# A minibinder on the loops and helices of a bacterial ester cyclase

The surface that this minibinder covered on a bacterial ester cyclase was largely nonpolar. It comprised a proline-rich loop with a glutamate at one end, a loop bearing methionine and isoleucine, nearby helical side chains and the C-terminal tail.

Target sequence: MSKEQNKALLSRIIKEVFNQGKISLIDDLLAPGFVEHEELPPGIPPGREAVKQHCTLFRSAFPDLKVTIDDTIAEGDKVAVRCTWSGTHEGEFMGIPPTGKSVSFGVIDIVRIAGGKVVEHWGQMDAMRMMQQLGAISTPGA

Starting binder, with 63 residues and three helices: SRKEEVKQLFKELEKENDFSEEQKKAFKLVLEYKYGGRKDFKSTSSFYFAWTFLKIIEKQLFG

Structure prediction before any mutation:
């Protein structure tokens, strides 16, 4: 696939799965042997099911979730995106009842694409910023 | 050990944060999952919180 097709695949996942909630597309757009390189919390199944649970978690807590692509870079069989995740805390999130607070935090994702499907993912989320915005953690000395 | 450094920072953060007893219990369990080899957990919202918090602590301590 071309770099443009690879960028379009990742963009489609962000738009249709995360922003629109078409969770079943994960089985079409990610390979059956998909590998998540980020350490998973206890009890999360591996592979594509982890992505489904992650998406469901955030969409249920932030029904207005919007993932904005700020930058996209493609090289070889990999695509990197720089994203901003934003929303209003209107549902239960990680055991925290809805606060009505808004979040806006950065995420960087890197995927490898083979056979027209995403085969592996590396990611970084600014979780400290998110938790501070929710009032779930106070920084020392702030 | 890394485990003990993480426990120590968590105790300092408890001074600034009002964690529920469920959250404290979940943190202890995810610590045993990560550093103690225990792998027999089922996913819960409390474990998501504790896991996220563990990763924040580890980033602060270890980069």

All structures and outcomes were computed rather than measured, so they may be mistaken. Each variant was built on and compared with the best design so far, and its substitutions were carried forward only where stated.

## Ser45Ala

Ser45, in the binder's third helix, rested against target Met94. Alanine was predicted to be tolerated. It kept that contact, suggesting that the hydroxyl contributed little.

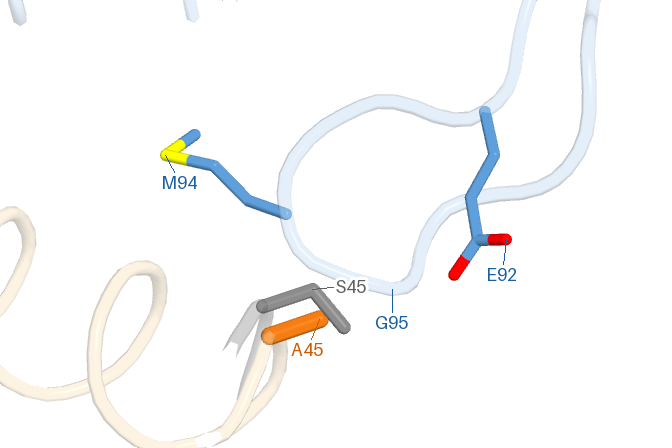
Ser45Ala, with the old side chain gray, the new one orange, and target Glu92, Met94 and Gly95 blue. In every panel, a dashed line is a polar contact in that particular model; some don't hold up in repeat predictions, and the text doesn't count them.

## Lys34Ile

Lys34, in the binder's second helix, lay against target Glu39 and formed a salt bridge with it. With isoleucine, the modelled interaction got weaker. The variant could not be placed reliably on the target, but losing the charge pair was a plausible cause.

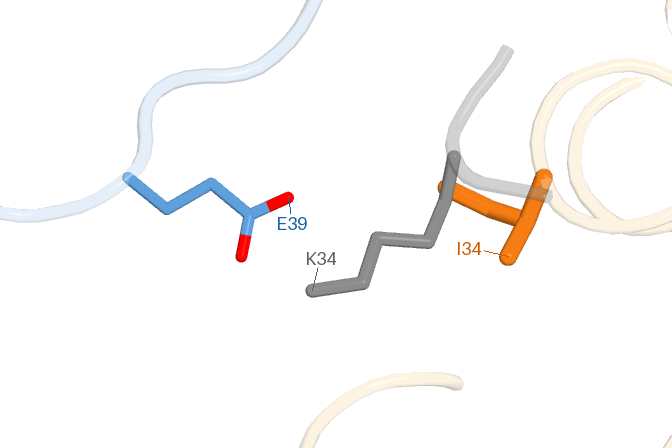
Lys34Ile with target Glu39.

## Phe41Asp

The binder's loop residue Phe41 touched target Pro42. The aspartate variant scored level with the best design so far. Asp41 only grazed target Pro42 and Gly43, and binder Thr52 lost target Met131, so the ring appeared dispensable.

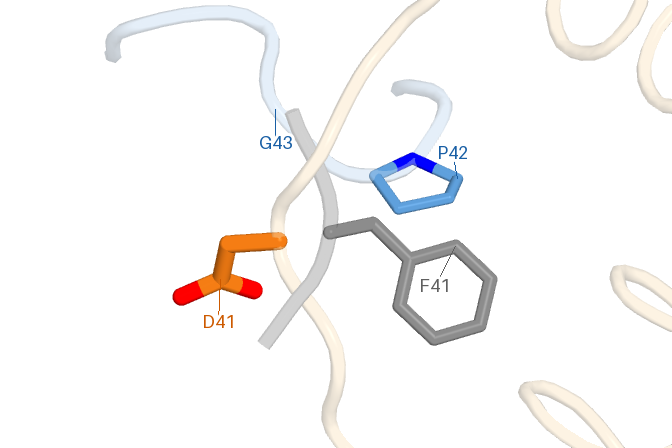
Phe41Asp beside target Pro42 and Gly43.

## Ser45Pro/Tyr48Leu

In the binder's third helix, Ser45 met target Met94, while Tyr48 lay against target Pro41, Ile44 and Met94. The double variant was expected to be a stronger binder, and both substitutions were kept. Pro45 retained Met94, and Leu48 touched Pro41 and Met94. Proline may have steadied the start of the helix, or leucine may have fitted better; their effects were not separated.

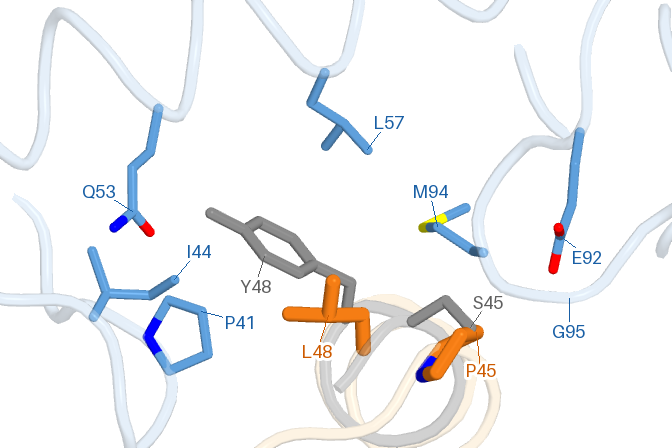
Ser45Pro/Tyr48Leu among target residues including Pro41, Ile44, Leu57 and Met94.

## Lys55Glu

Lys55, in the binder's third helix, now formed a salt bridge with target Glu39. Reversing its charge was predicted to be damaging. Glu55 scarcely reached Glu39, which also lost its packing against binder Lys34 and its proximity to binder Glu58. Repulsion between carboxylates had probably replaced an attraction.

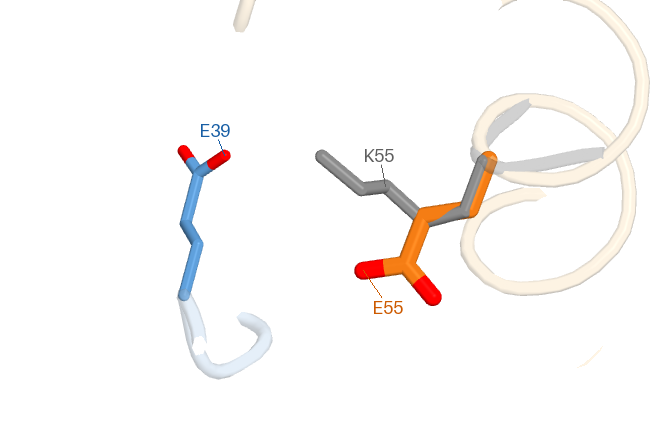
Lys55Glu with target Glu39.

## Trp51Ile

From the binder's third helix, Trp51 spanned target Glu39, Leu40, Pro41 and Pro42. The isoleucine variant scored below the best design so far. Ile51 made no lasting contact, and although binder Phe41 gained Pro42, Glu39 lost its packing with binder Lys34 and its bridge to Lys55. Isoleucine was probably too small to cover this loop.

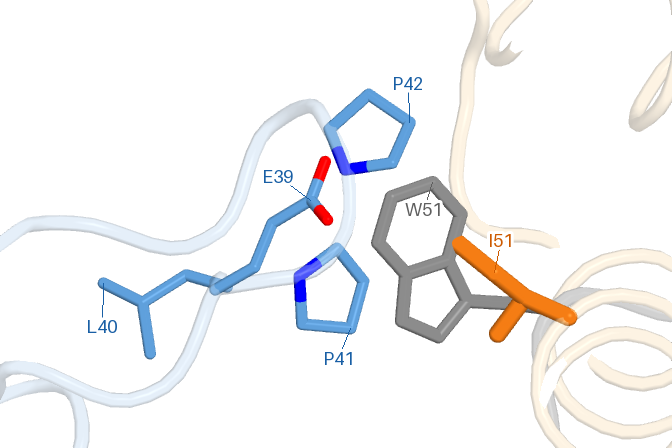
Trp51Ile beside target Glu39, Leu40, Pro41 and Pro42.

## Lys34Arg

Binder Lys34 both touched target Glu39 and paired with its charge. Arginine left the modelled interaction essentially unchanged. It kept the salt bridge without the packing, and binder Glu58 no longer lay near Glu39. Taken with the isoleucine result, this suggested that positive charge mattered more than exact shape.

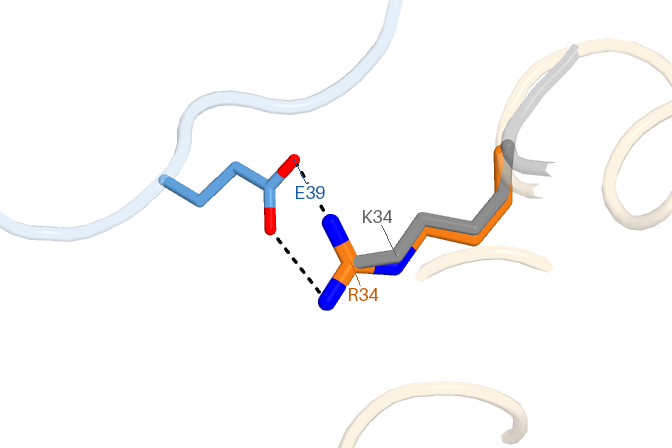
Lys34Arg with target Glu39.

## Trp51Tyr/Lys55Tyr

Binder Trp51 covered the target loop from Glu39 to Pro42, and binder Lys55 paired with Glu39. With tyrosine at both positions, the design was predicted to bind more weakly.

Tyr51 touched target Pro41 and Pro42 and hydrogen-bonded to Glu39 and the Leu40 backbone, while Tyr55 met target Ala127. Elsewhere the binder gained a backbone hydrogen bond to target Met94 and contacts with Met128 and Met131, but its Lys34, Pro45 and Leu48 each lost packing. The new bonds apparently did not make up for the missing indole and salt bridge, though neither substitution could be blamed alone.

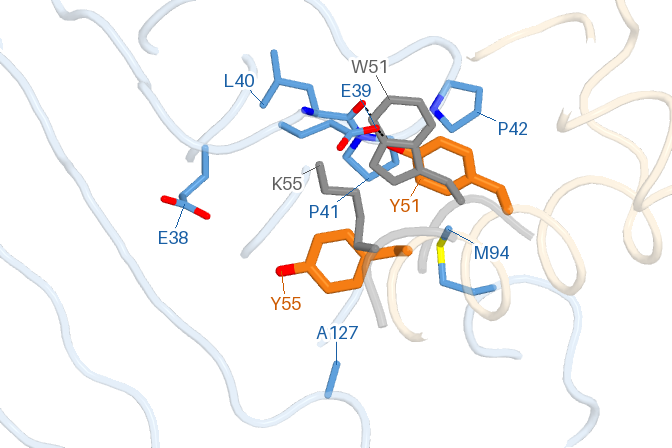
Trp51Tyr/Lys55Tyr with target Glu38 through Pro42, Met94 and Ala127.

## Phe47Val

Phe47, in the binder's third helix, leaned on target Pro42. Valine made the modelled interaction much stronger and was carried forward. It still touched Pro42, and binder Leu48 gained target Ile44. The smaller side chain may have let the helix settle against the loop, although these modest changes did not fully explain so large a gain.

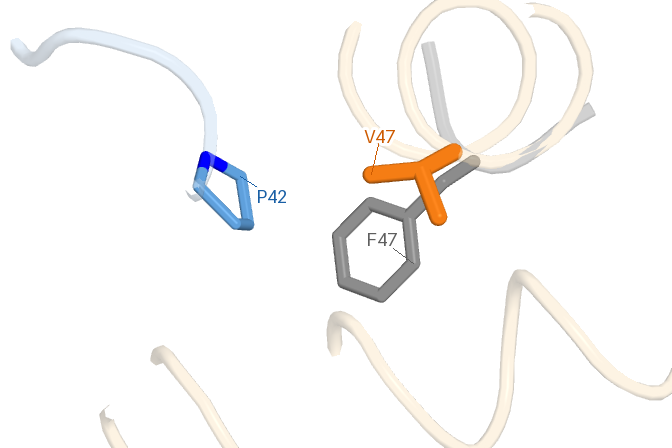
Phe47Val beside target Pro42.

## Thr52Asp

Thr52, midway along the binder's third helix, contacted target Met94. The aspartate variant was expected to be a far weaker binder. Asp52 still met Met94, so the likely cost was stripping water from a charged group in nonpolar surroundings.

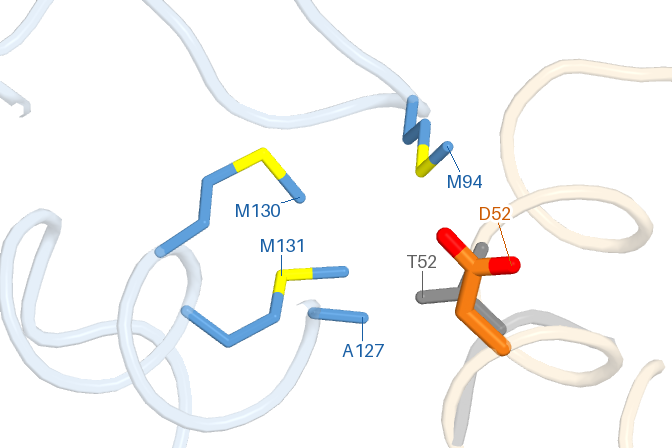
Thr52Asp with target Met94, Ala127, Met130 and Met131.

## Thr52Val

The same threonine, lying against target Met94, was next replaced by valine. This substitution was predicted to be tolerated. Val52 touched target Met94 and Met131, while binder Leu48 lost target Ile44. A small, uncharged, branched side chain seemed sufficient, with or without a hydroxyl.

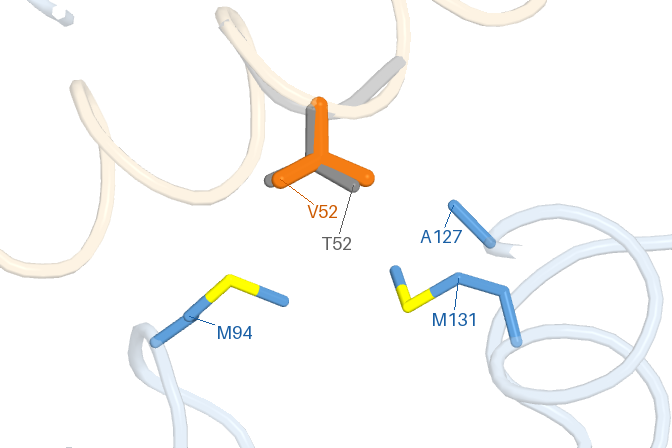
Thr52Val with target Met94, Ala127 and Met131.

## Phe19Gly/Phe49Tyr

Phe19, in a binder loop, brushed target Ala136, and Phe49, in the third helix, contacted target Ile96 and Met131. The variant scored far below the best design so far.

Gly19 had no stable partner, whereas Tyr49 kept its neighbours and added target Met94. Binder Ile56 gained target Met131 and Ile137, and binder Lys59 hydrogen-bonded to target Gln124. These gains did not explain the decline. Glycine may have loosened the binder's fold, or the tyrosine hydroxyl may have been costly to bury.

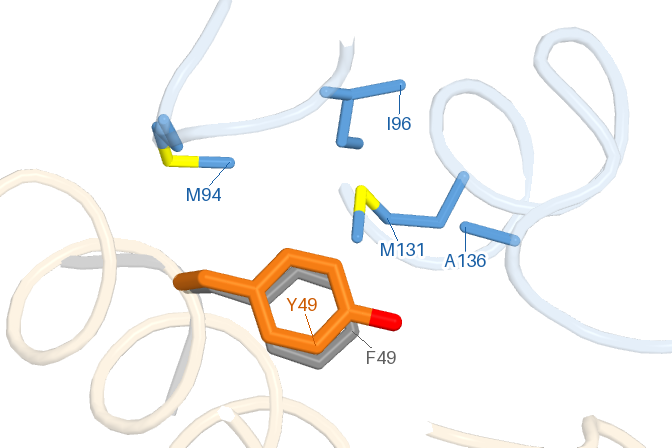
Phe49Tyr with target Met94, Ile96, Met131 and Ala136.

## Leu48Phe

Binder Leu48 sat among target Pro41, Ile44 and Met94. Phenylalanine there was predicted to be damaging. It kept those partners and also reached target Leu57, so the rigid ring perhaps crowded a site better suited to an aliphatic chain.

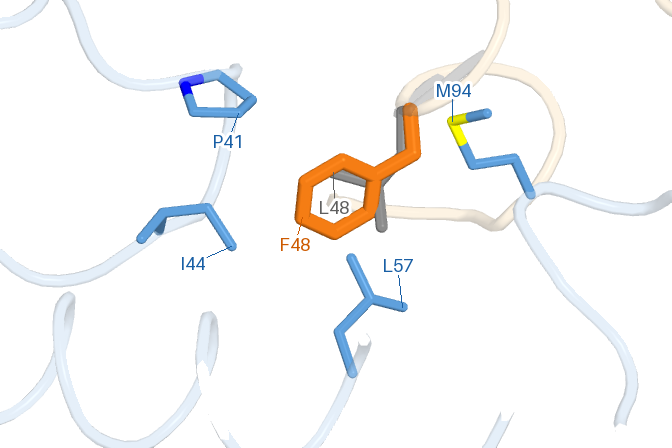
Leu48Phe among target Pro41, Ile44, Leu57 and Met94.

## Ser43Pro

Ser43, in the loop before the binder's third helix, touched target Gly43. Proline made no appreciable difference to predicted binding. It kept Gly43 and reached target Ile44 as binder Leu48 lost that contact, possibly an even exchange.

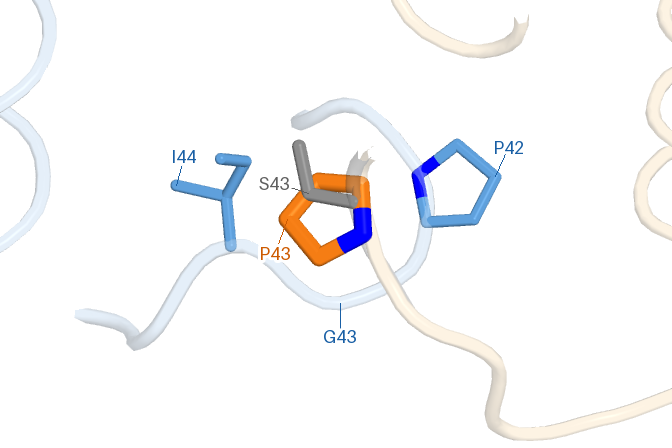
Ser43Pro beside target Pro42, Gly43 and Ile44.

## Phe53Ile

Phe53, in the binder's third helix, rested on Ile137 of the target's tail. The isoleucine variant was predicted to bind more tightly and was kept. Ile53 only skimmed target Met131 and Ile137, but binder Leu13 now met Ile137. Removing the ring may have let the tail approach the binder's first helix.

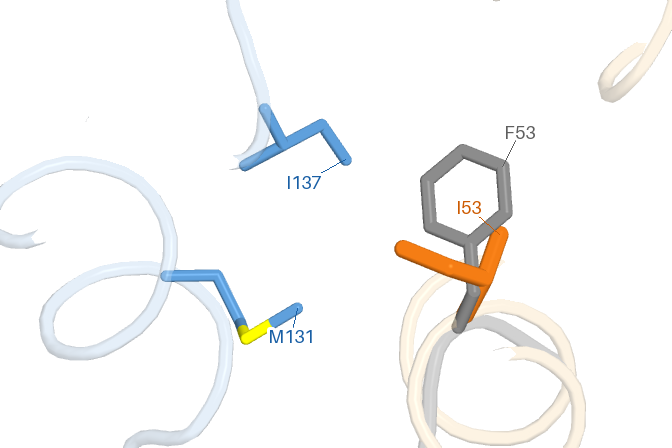
Phe53Ile with target Met131 and Ile137.

## Leu48Met

Binder Leu48 now contacted target Pro41, Leu57 and Met94. With methionine, the variant scored about the same as the best design so far. Met48 exchanged Leu57 for target Ile44, consistent with a flexible nonpolar chain adapting more readily than a ring.

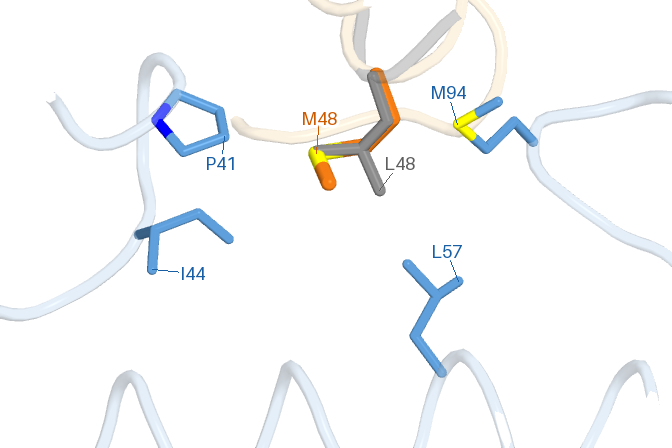
Leu48Met among target Pro41, Ile44, Leu57 and Met94.

## Gln60Arg

Gln60, near the binder's C-terminus, made glancing contact with target Met128. Arginine was predicted to be tolerated. It found no steady partner, suggesting a peripheral position. Meanwhile, target Ser138 gained a backbone hydrogen bond with binder Glu16 and lost packing with binder Asn17.

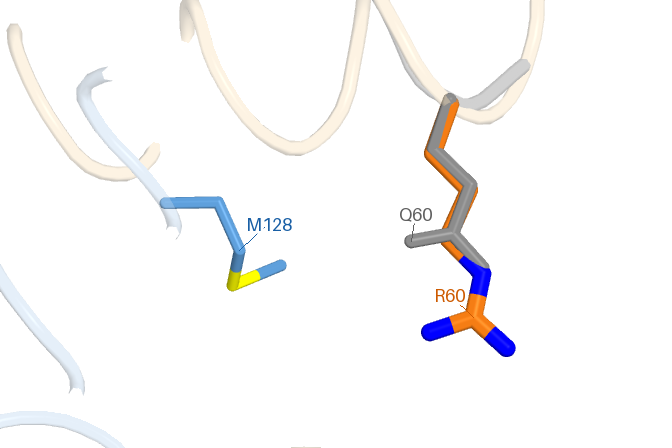
Gln60Arg with target Met128.

## The resulting design

The best design overall carried Ser45Pro/Phe47Val/Tyr48Leu/Phe53Ile. Its interface was modelled with confidence, and it was expected to be a far stronger binder than the starting design.

Final sequence: SRKEEVKQLFKELEKENDFSEEQKKAFKLVLEYKYGGRKDFKSTPSVLFAWTILKIIEKQLFG

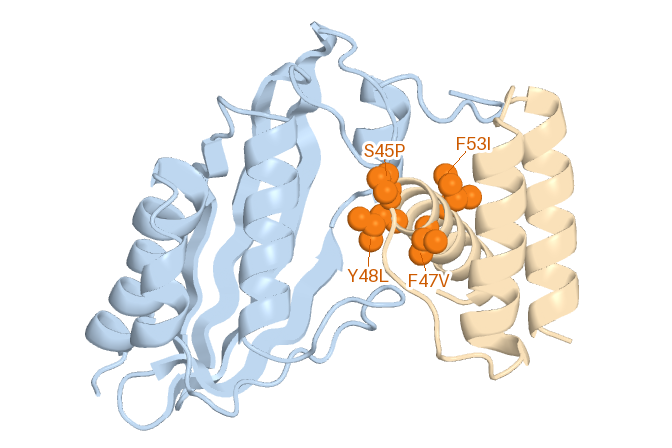
The final complex, with the target pale blue, the binder pale orange and side chains differing from the start as orange spheres.

## What this target wants from a binder

At the target's proline-rich loop, the predictions favored a broad tryptophan at binder position 51 and positive charges facing target Glu39: lysine or arginine at 34 and lysine at 55. Around target Met94 and Met131, they favored leucine or methionine at binder position 48 and threonine or valine at 52. Binder Pro45 and Phe49 also lined this patch, though neither was tested alone. Smaller branched residues, valine at 47 and isoleucine at 53, were preferred to phenylalanine, while positions 41, 43 and 60 accepted the substitutions tried.

The predictions argued against acidic residues at binder positions 52 and 55, isoleucine at 34 or 51, phenylalanine at 48, and the pairs Trp51Tyr/Lys55Tyr and Phe19Gly/Phe49Tyr. Overall, they appeared to favor complementary charge and well-sized nonpolar side chains over simply adding contacts.